Side-chain swaps in a minibinder against a putative pre-16S rRNA nuclease

The binder covered a largely hydrophobic helical face of this putative nuclease from Bacillota, along with neighboring strands and loops, with charged side chains around the rim.

Target sequence: MSLDLGDVRIGVAVSDTMGIVAGALETYRRRGDDSDFKHIADLIQAQNAGVVVIGLPLNMDGTKGPRALMAEEWGAKLAALTDAKVVYQDERLTTVTSERVLIESGMRREKRKNVIDRVAAAVILQTYLDNPLKLPL

Starting 72-residue minibinder: DLEHLQQMLAYIIENPGRPEDQLYNAAALYEESADLYFEMRRKGELSPEDIRAFREMHRTLVRVIIEAARNQ

The two are predicted to dock like this:
Amino acid sequence: MSLDLGDVRIGVAVSDTMGIVAGALETYRRRGDDSDFKHIADLIQAQNAGVVVIGLPLNMDGTKGPRALMAEEWGAKLAALTDAKVVYQDERLTTVTSERVLIESGMRREKRKNVIDRVAAAVILQTYLDNPLKLPL
Amino acid sequence: DLEHLQQMLAYIIENPGRPEDQLYNAAALYEESADLYFEMRRKGELSPEDIRAFREMHRTLVRVIIEAARNQ
Repeated sequence: MSLDLGDVRIGVAVSDTMGIVAGALETYRRRGDDSDFKHIADLIQAQNAGVVVIGLPLNMDGTKGPRALMAEEWGAKLAALTDAKVVYQDERLTTVTSERVLIESGMRREKRKNVIDRVAAAVILQTYLDNPLKLPL
Repeated sequence: DLEHLQQMLAYIIENPGRPEDQLYNAAALYEESADLYFEMRRKGELSPEDIRAFREMHRTLVRVIIEAARNQ
């Protein structure tokens, strides 16, 4: 299972038990309180996930900016509520969506953004699954 | 069907167009391919050949998506 931690929404993706394909599960709208952690913990349990992959938005030089620190803090709070292993996937070379890119598109922006947003969490998880050093699911 | 999705992937690779169009086309194909995979898995219809094909297709799609997003 993977999480794409957005400001307003959390993209959730899951894989099959063999770790072949990652697919979008849901887009959860954040409430901004502890109910967010409970919702994700309930999904972890319902999906029987052993590993939760959180996208880590590092600076291009490999340092942690404010968003990366917030992602790790959020992940640490989640880890206290589940037996699943929380791991982080470096997003420097795997970032699919940004508001700048979508705003500059100039086409059917809303429809395209929805498709791209649904796939973003799946790309994070698929990249993790393709890494030979990944933890077993 | 898997053969059709593989033909669409080959087409997207051979016809990249603008980066924003390729990003959308690859993301849409990724979603369709994932939906088919989970449907076939639920029904027990995945052969070893099918599994290898989906693995390779999703590896390729991720690469195309990331490069298209980077080039926007």

Every structure and binding verdict here was computed, and none was measured. Each variant was compared with the parent, the best design up to that point, and swaps carried forward only where a new parent is named.

1. Given Y24E+E31P+A34S, all in helix 2, the model expected weaker binding. Binder Tyr24 had rested against target Arg112 and Val115, and Glu31 had paired with target Arg118. Neither replacement held a contact, while Ser34 stayed as peripheral as alanine. Proline may also have strained the helix, but the effects could not be separated.

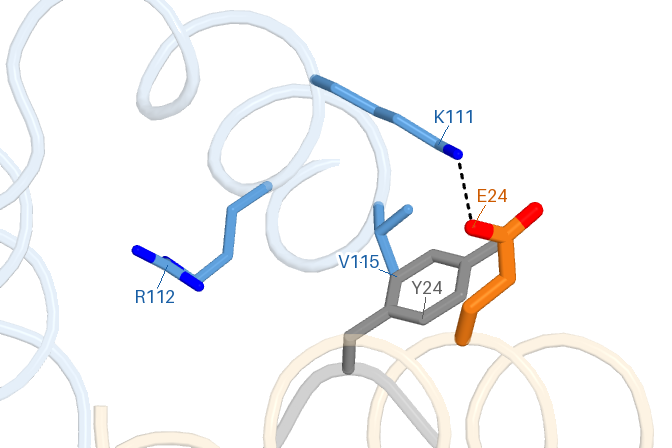
Y24E near target Lys111, Arg112 and Val115, with the old side chain gray, the new one orange and target residues blue. Here and below, any dashes link polar atoms that lie close in one sampled model; the description keeps to bonds found in a majority of the models.

2. The predicted effect of D50E+A53G on binding was negligible. Neither helix 3 position made a lasting target contact before or after, which probably explained the tolerance.

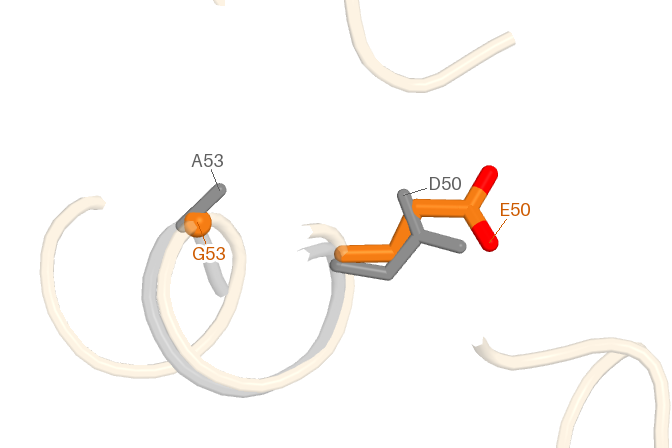
D50E+A53G, with no target residue close enough to draw.

3. Helix 3 was changed by A53G+F54Y+I66T. Predicted binding improved, and this became the parent. Binder Thr66 kept isoleucine's contact with target Thr94 but gave up Val123. Tyr54 only grazed target Val21, as phenylalanine had, and Gly53 stayed clear. A smaller, polar residue may have suited the loop around target Thr94, though no swap was isolated.

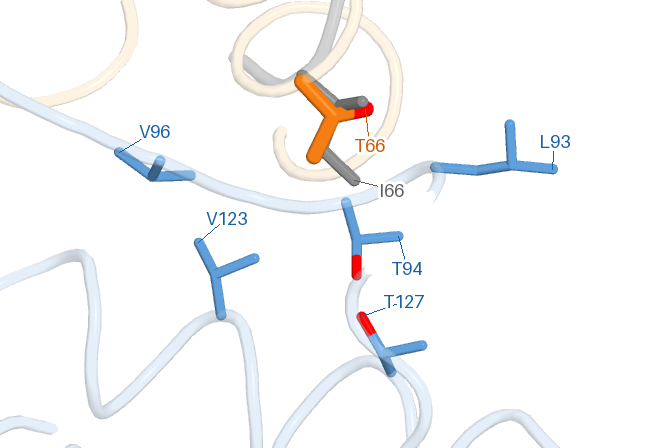
I66T near target Leu93, Thr94, Val96 and Val123.

4. With E20S, the model expected stronger binding, and this became the parent. Binder Glu20, in helix 2, had sat close to target Glu104, acid against acid. Serine removed that charge and settled against target Val101, so relief of repulsion was the likely benefit.

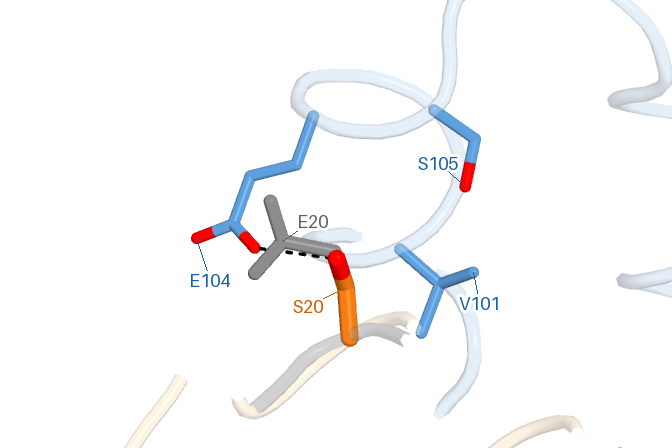
E20S near target Val101, Glu104 and Ser105.

5. The effect of L23F was a large drop in predicted binding. Binder Leu23, in helix 2, had touched target Ile116, and phenylalanine reached Val96 and Val101 as well. But the binder's Asp21 lost its salt bridge to target Arg112, and its Ala27 and Ile65 lost hydrophobic contacts. The ring apparently made room at its neighbors' expense.

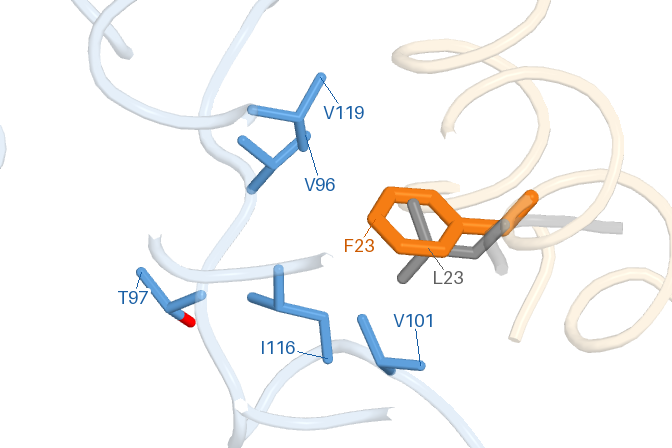
L23F among target Val96, Val101, Ile116 and Val119.

6. The binder was changed by Y24E+R70K, and predicted binding fell sharply. Glu24 gained a salt bridge to target Arg108 but left Val115. Lys70, in helix 3, touched target Leu93 without arginine's hydrogen bond to its backbone. Both Y24E variants fared poorly, hinting that the ring mattered, though each included other swaps.

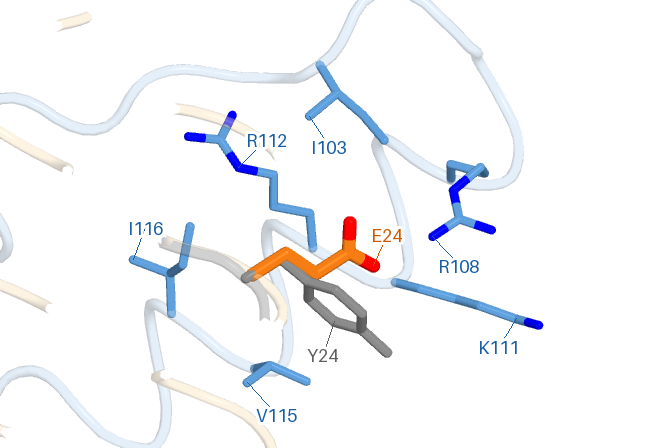
Y24E near target Arg108, Arg112 and Val115.

7. Given D1Q+Y11D, the model expected better binding, and this became the parent. Neither the binder's N-terminal residue nor position 11 in helix 1 held a target contact before or after, so contacts did not explain the gain.

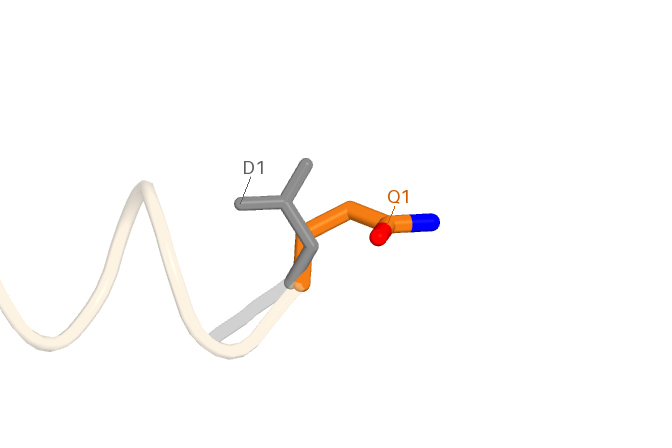
D1Q, with no target residue close enough to draw.

8. The predicted effect of Q1D+D11Y+T66I, which restored three starting residues, was much weaker binding. Binder Ile66 regained target Val123 while keeping Thr94, and the other two positions stayed off the interface. The extra hydrophobic contact did not offset the loss, whose source remained unclear.

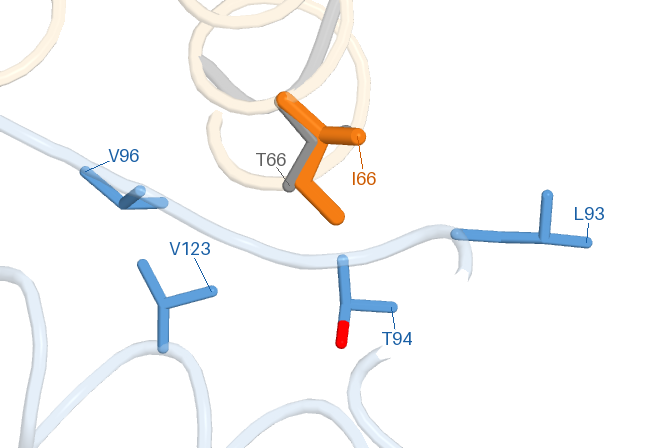
T66I near target Leu93, Thr94, Val96 and Val123.

9. The binder was changed by R18P+F38V+Y54L, and a steep decline in binding was predicted. Its loop residue Arg18 had paired with target Glu104, Phe38 in helix 2 had covered target Ser15, Asp16 and Val21, and Tyr54 had skimmed Val21. All these contacts vanished. Valine was probably too short to replace the Phe38 ring, though the lost salt bridge could also have mattered.

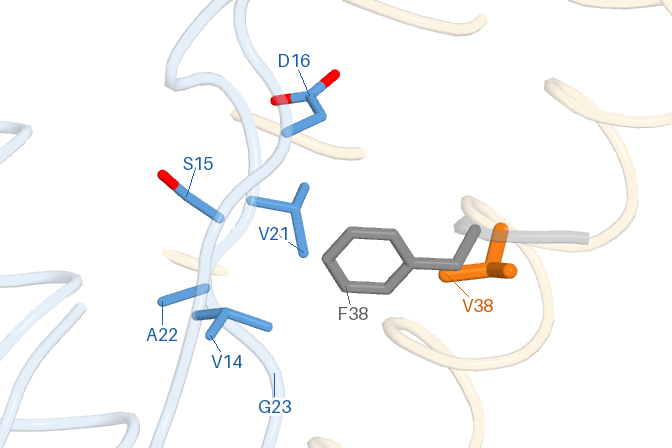
F38V near target Ser15, Asp16 and Val21.

10. With Y30E+E31D+R41Y in helix 2, the model expected about the same binding. Binder Tyr30 had hydrogen-bonded to target Gln126 and the Ala22 backbone and lain against Ala22, Val119 and Ala122, of which glutamate kept only Val119. Asp31 preserved the pairing with target Arg118, and Tyr41 traded a salt bridge to target Asp16 for hydrogen bonds to Thr17. Gains may have balanced losses.

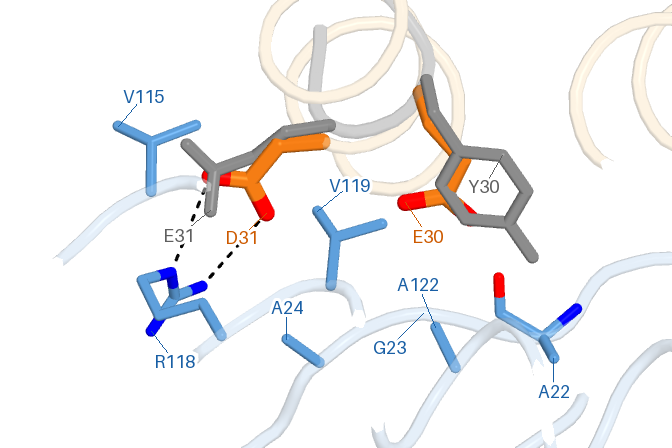
Y30E+E31D near target Ala22, Arg118, Val119 and Ala122.

11. The predicted effect of A27K+Y37P was far poorer binding, with no reliable placement of the binder. In helix 2, Ala27 had fitted against target Ile116 and Val119, while Tyr37 had engaged target Asp16, Ile20 and Val21. A long, charged lysine in that hydrophobic spot or a proline within the helix could each have been responsible.

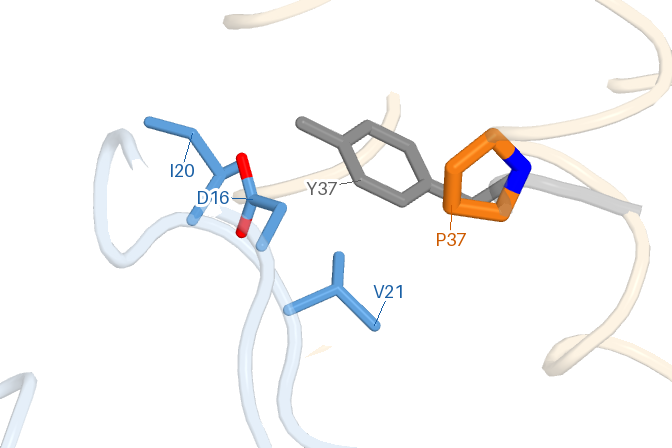
Y37P laid onto the parent's pose, near target Asp16, Ile20 and Val21.

12. The binder was changed by R70Y, with no net effect on predicted binding. Tyrosine gave up the hydrogen bond to the target's Leu93 backbone and only brushed its Arg100, suggesting that the bond was dispensable.

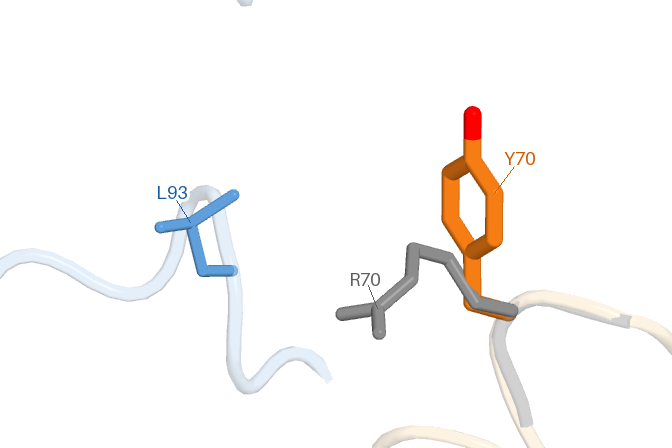
R70Y beside target Leu93.

13. Given Y30W+E31L, the model expected essentially unaltered binding. Binder Trp30 kept the hydrogen bond to the target's Ala22 backbone and lay across Val119, Ala122, Val123 and Gln126. Leu31 exchanged the salt bridge for nonpolar contact with target Val115, Arg118 and Val119. Hydrophobic coverage seemed able to stand in for polar bonds here.

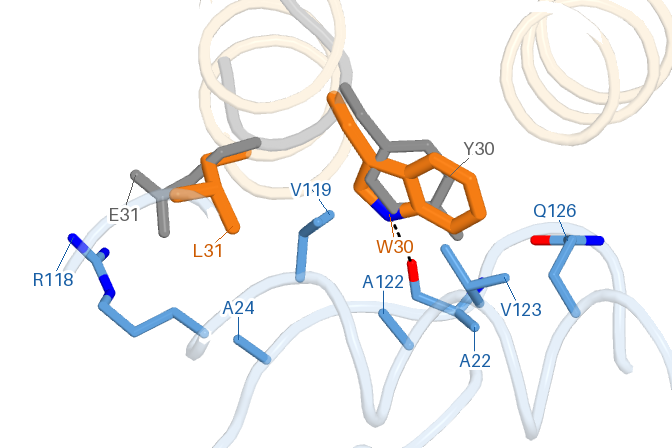
Y30W+E31L near target Ala22, Arg118, Val119, Ala122 and Gln126.

14. The predicted effect of R41Y alone was minimal. Like arginine, tyrosine lay against target Asp16 and Met18, and its hydrogen bonds to Thr17 apparently made up for the salt bridge to Asp16. This suggested that the other two swaps in variant 10 had also been roughly neutral as a pair.

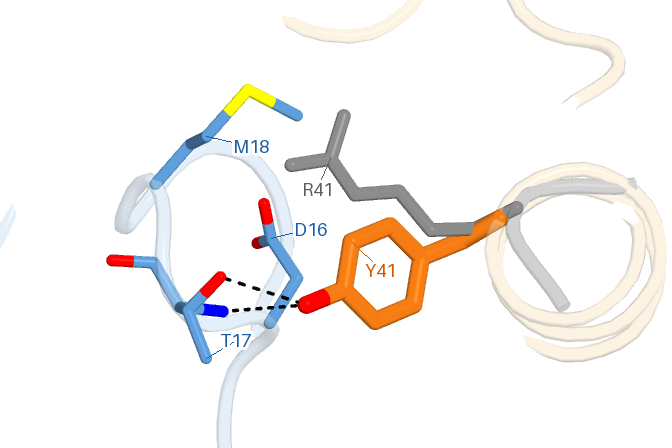
R41Y beside target Asp16, Thr17 and Met18.

15. The binder was changed by E31I+F38V+R70K. Predicted binding was far weaker, and the model found no trustworthy pose. The replaced residues had engaged target Arg118, the patch around Val21 and the Leu93 backbone, respectively. Binder positions 31 and 70 had tolerated other swaps, which cast suspicion on F38V, although R70K had also appeared in a poor variant.

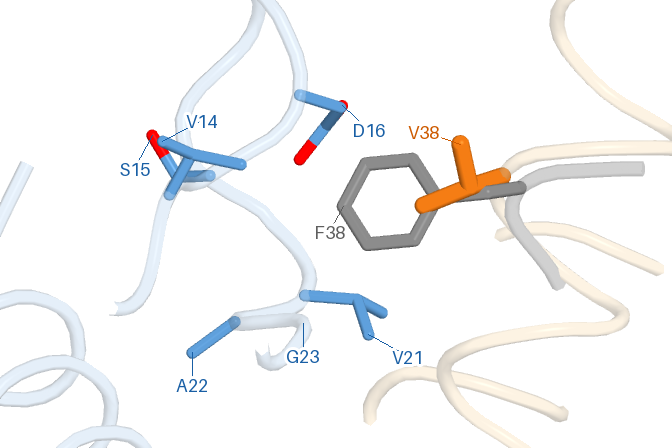
F38V near target Val14, Ser15, Asp16 and Val21.

16. With Y37Q, the model expected much weaker binding and could not dock the binder convincingly. Binder Tyr37 had hydrogen-bonded to target Asp16 while its ring covered Ile20 and Val21. Glutamine can also donate a hydrogen bond, so the missing aromatic surface was the likelier problem.

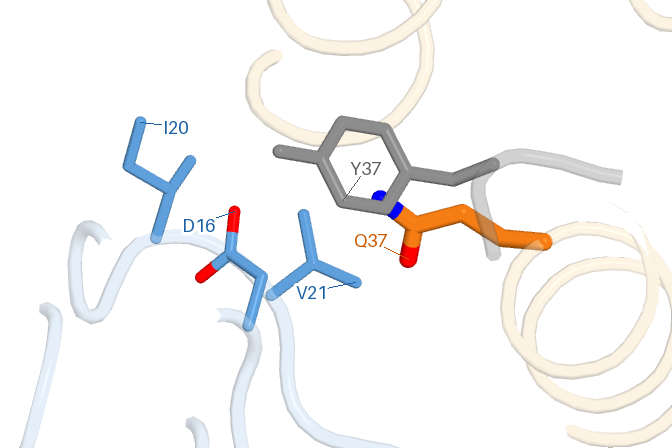
Y37Q near target Asp16, Ile20 and Val21.

17. The predicted effect of Y24F+R70E was reduced binding. Binder Phe24 kept the contacts with target Arg112 and Val115, while Glu70 lost the bond to target Leu93 and only skimmed Arg100. Since R70Y had shed that bond harmlessly, the new negative charge or the missing Tyr24 hydroxyl seemed a likelier cause.

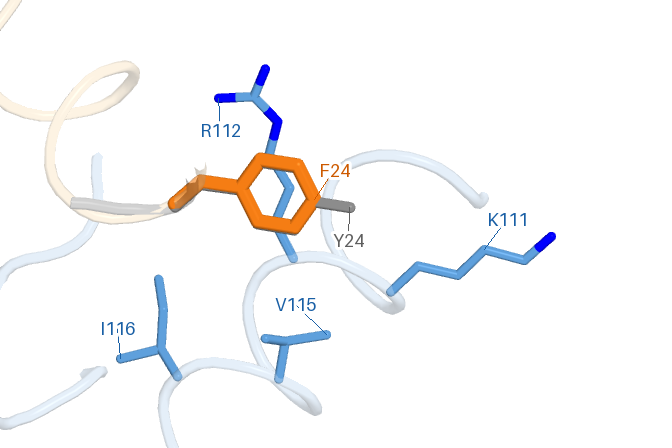
Y24F near target Lys111, Arg112, Val115 and Ile116.

18. The binder was changed by R18P+D21E+A34D. A large loss of binding was predicted, with no dependable pose. Binder Arg18 and Asp21 had formed salt bridges to target Glu104 and Arg112, and Ala34 had sat just off target Val21, Ala22 and Gly23. Aspartate may have put a charge in that tight, nonpolar space, but the other swaps could equally have contributed.

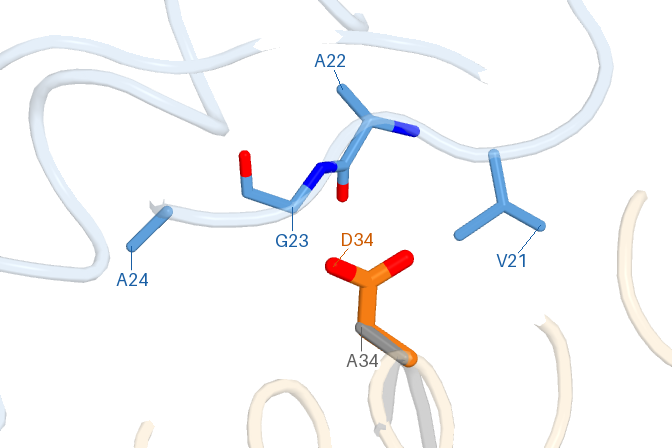
A34D laid onto the parent's pose, near target Val21, Ala22 and Gly23.

The best design was variant 7, carrying D1Q+Y11D+E20S+A53G+F54Y+I66T. Its predicted binding was far better than the starting design's, and its interface was modelled with confidence.

Final sequence: QLEHLQQMLADIIENPGRPSDQLYNAAALYEESADLYFEMRRKGELSPEDIRGYREMHRTLVRVITEAARNQ

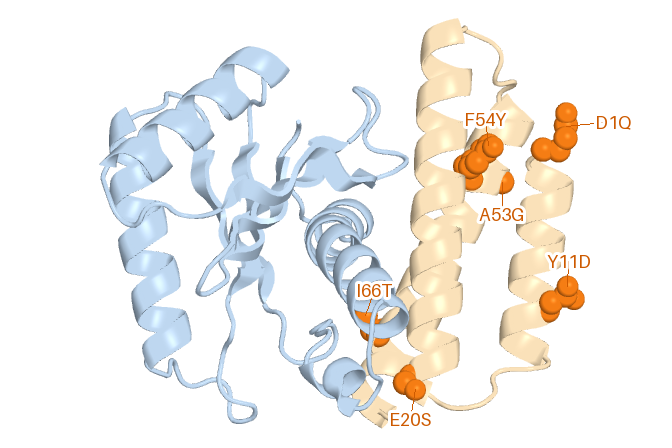
The whole final complex, with the target pale blue, the binder pale orange and side chains that differ from the start as orange spheres.

The predictions favored an interface carried by binder helix 2, with helix 3 alongside. Single swaps gave the clearest preferences: tyrosine at 37 over target Asp16, Ile20 and Val21, leucine at 23 against target Ile116, and a small, neutral residue at 20 near target Glu104. Combined swaps pointed less firmly to Tyr24 and Phe38, small residues at 27 and 34, threonine at 66, and salt bridges from Arg18 and Asp21. Binder positions 30, 31, 41 and 70 accepted some quite different side chains. The model's results argued against an acid facing target Glu104, extra bulk at 23, loss of the rings at 24, 37 and 38, and probably proline in helix 2.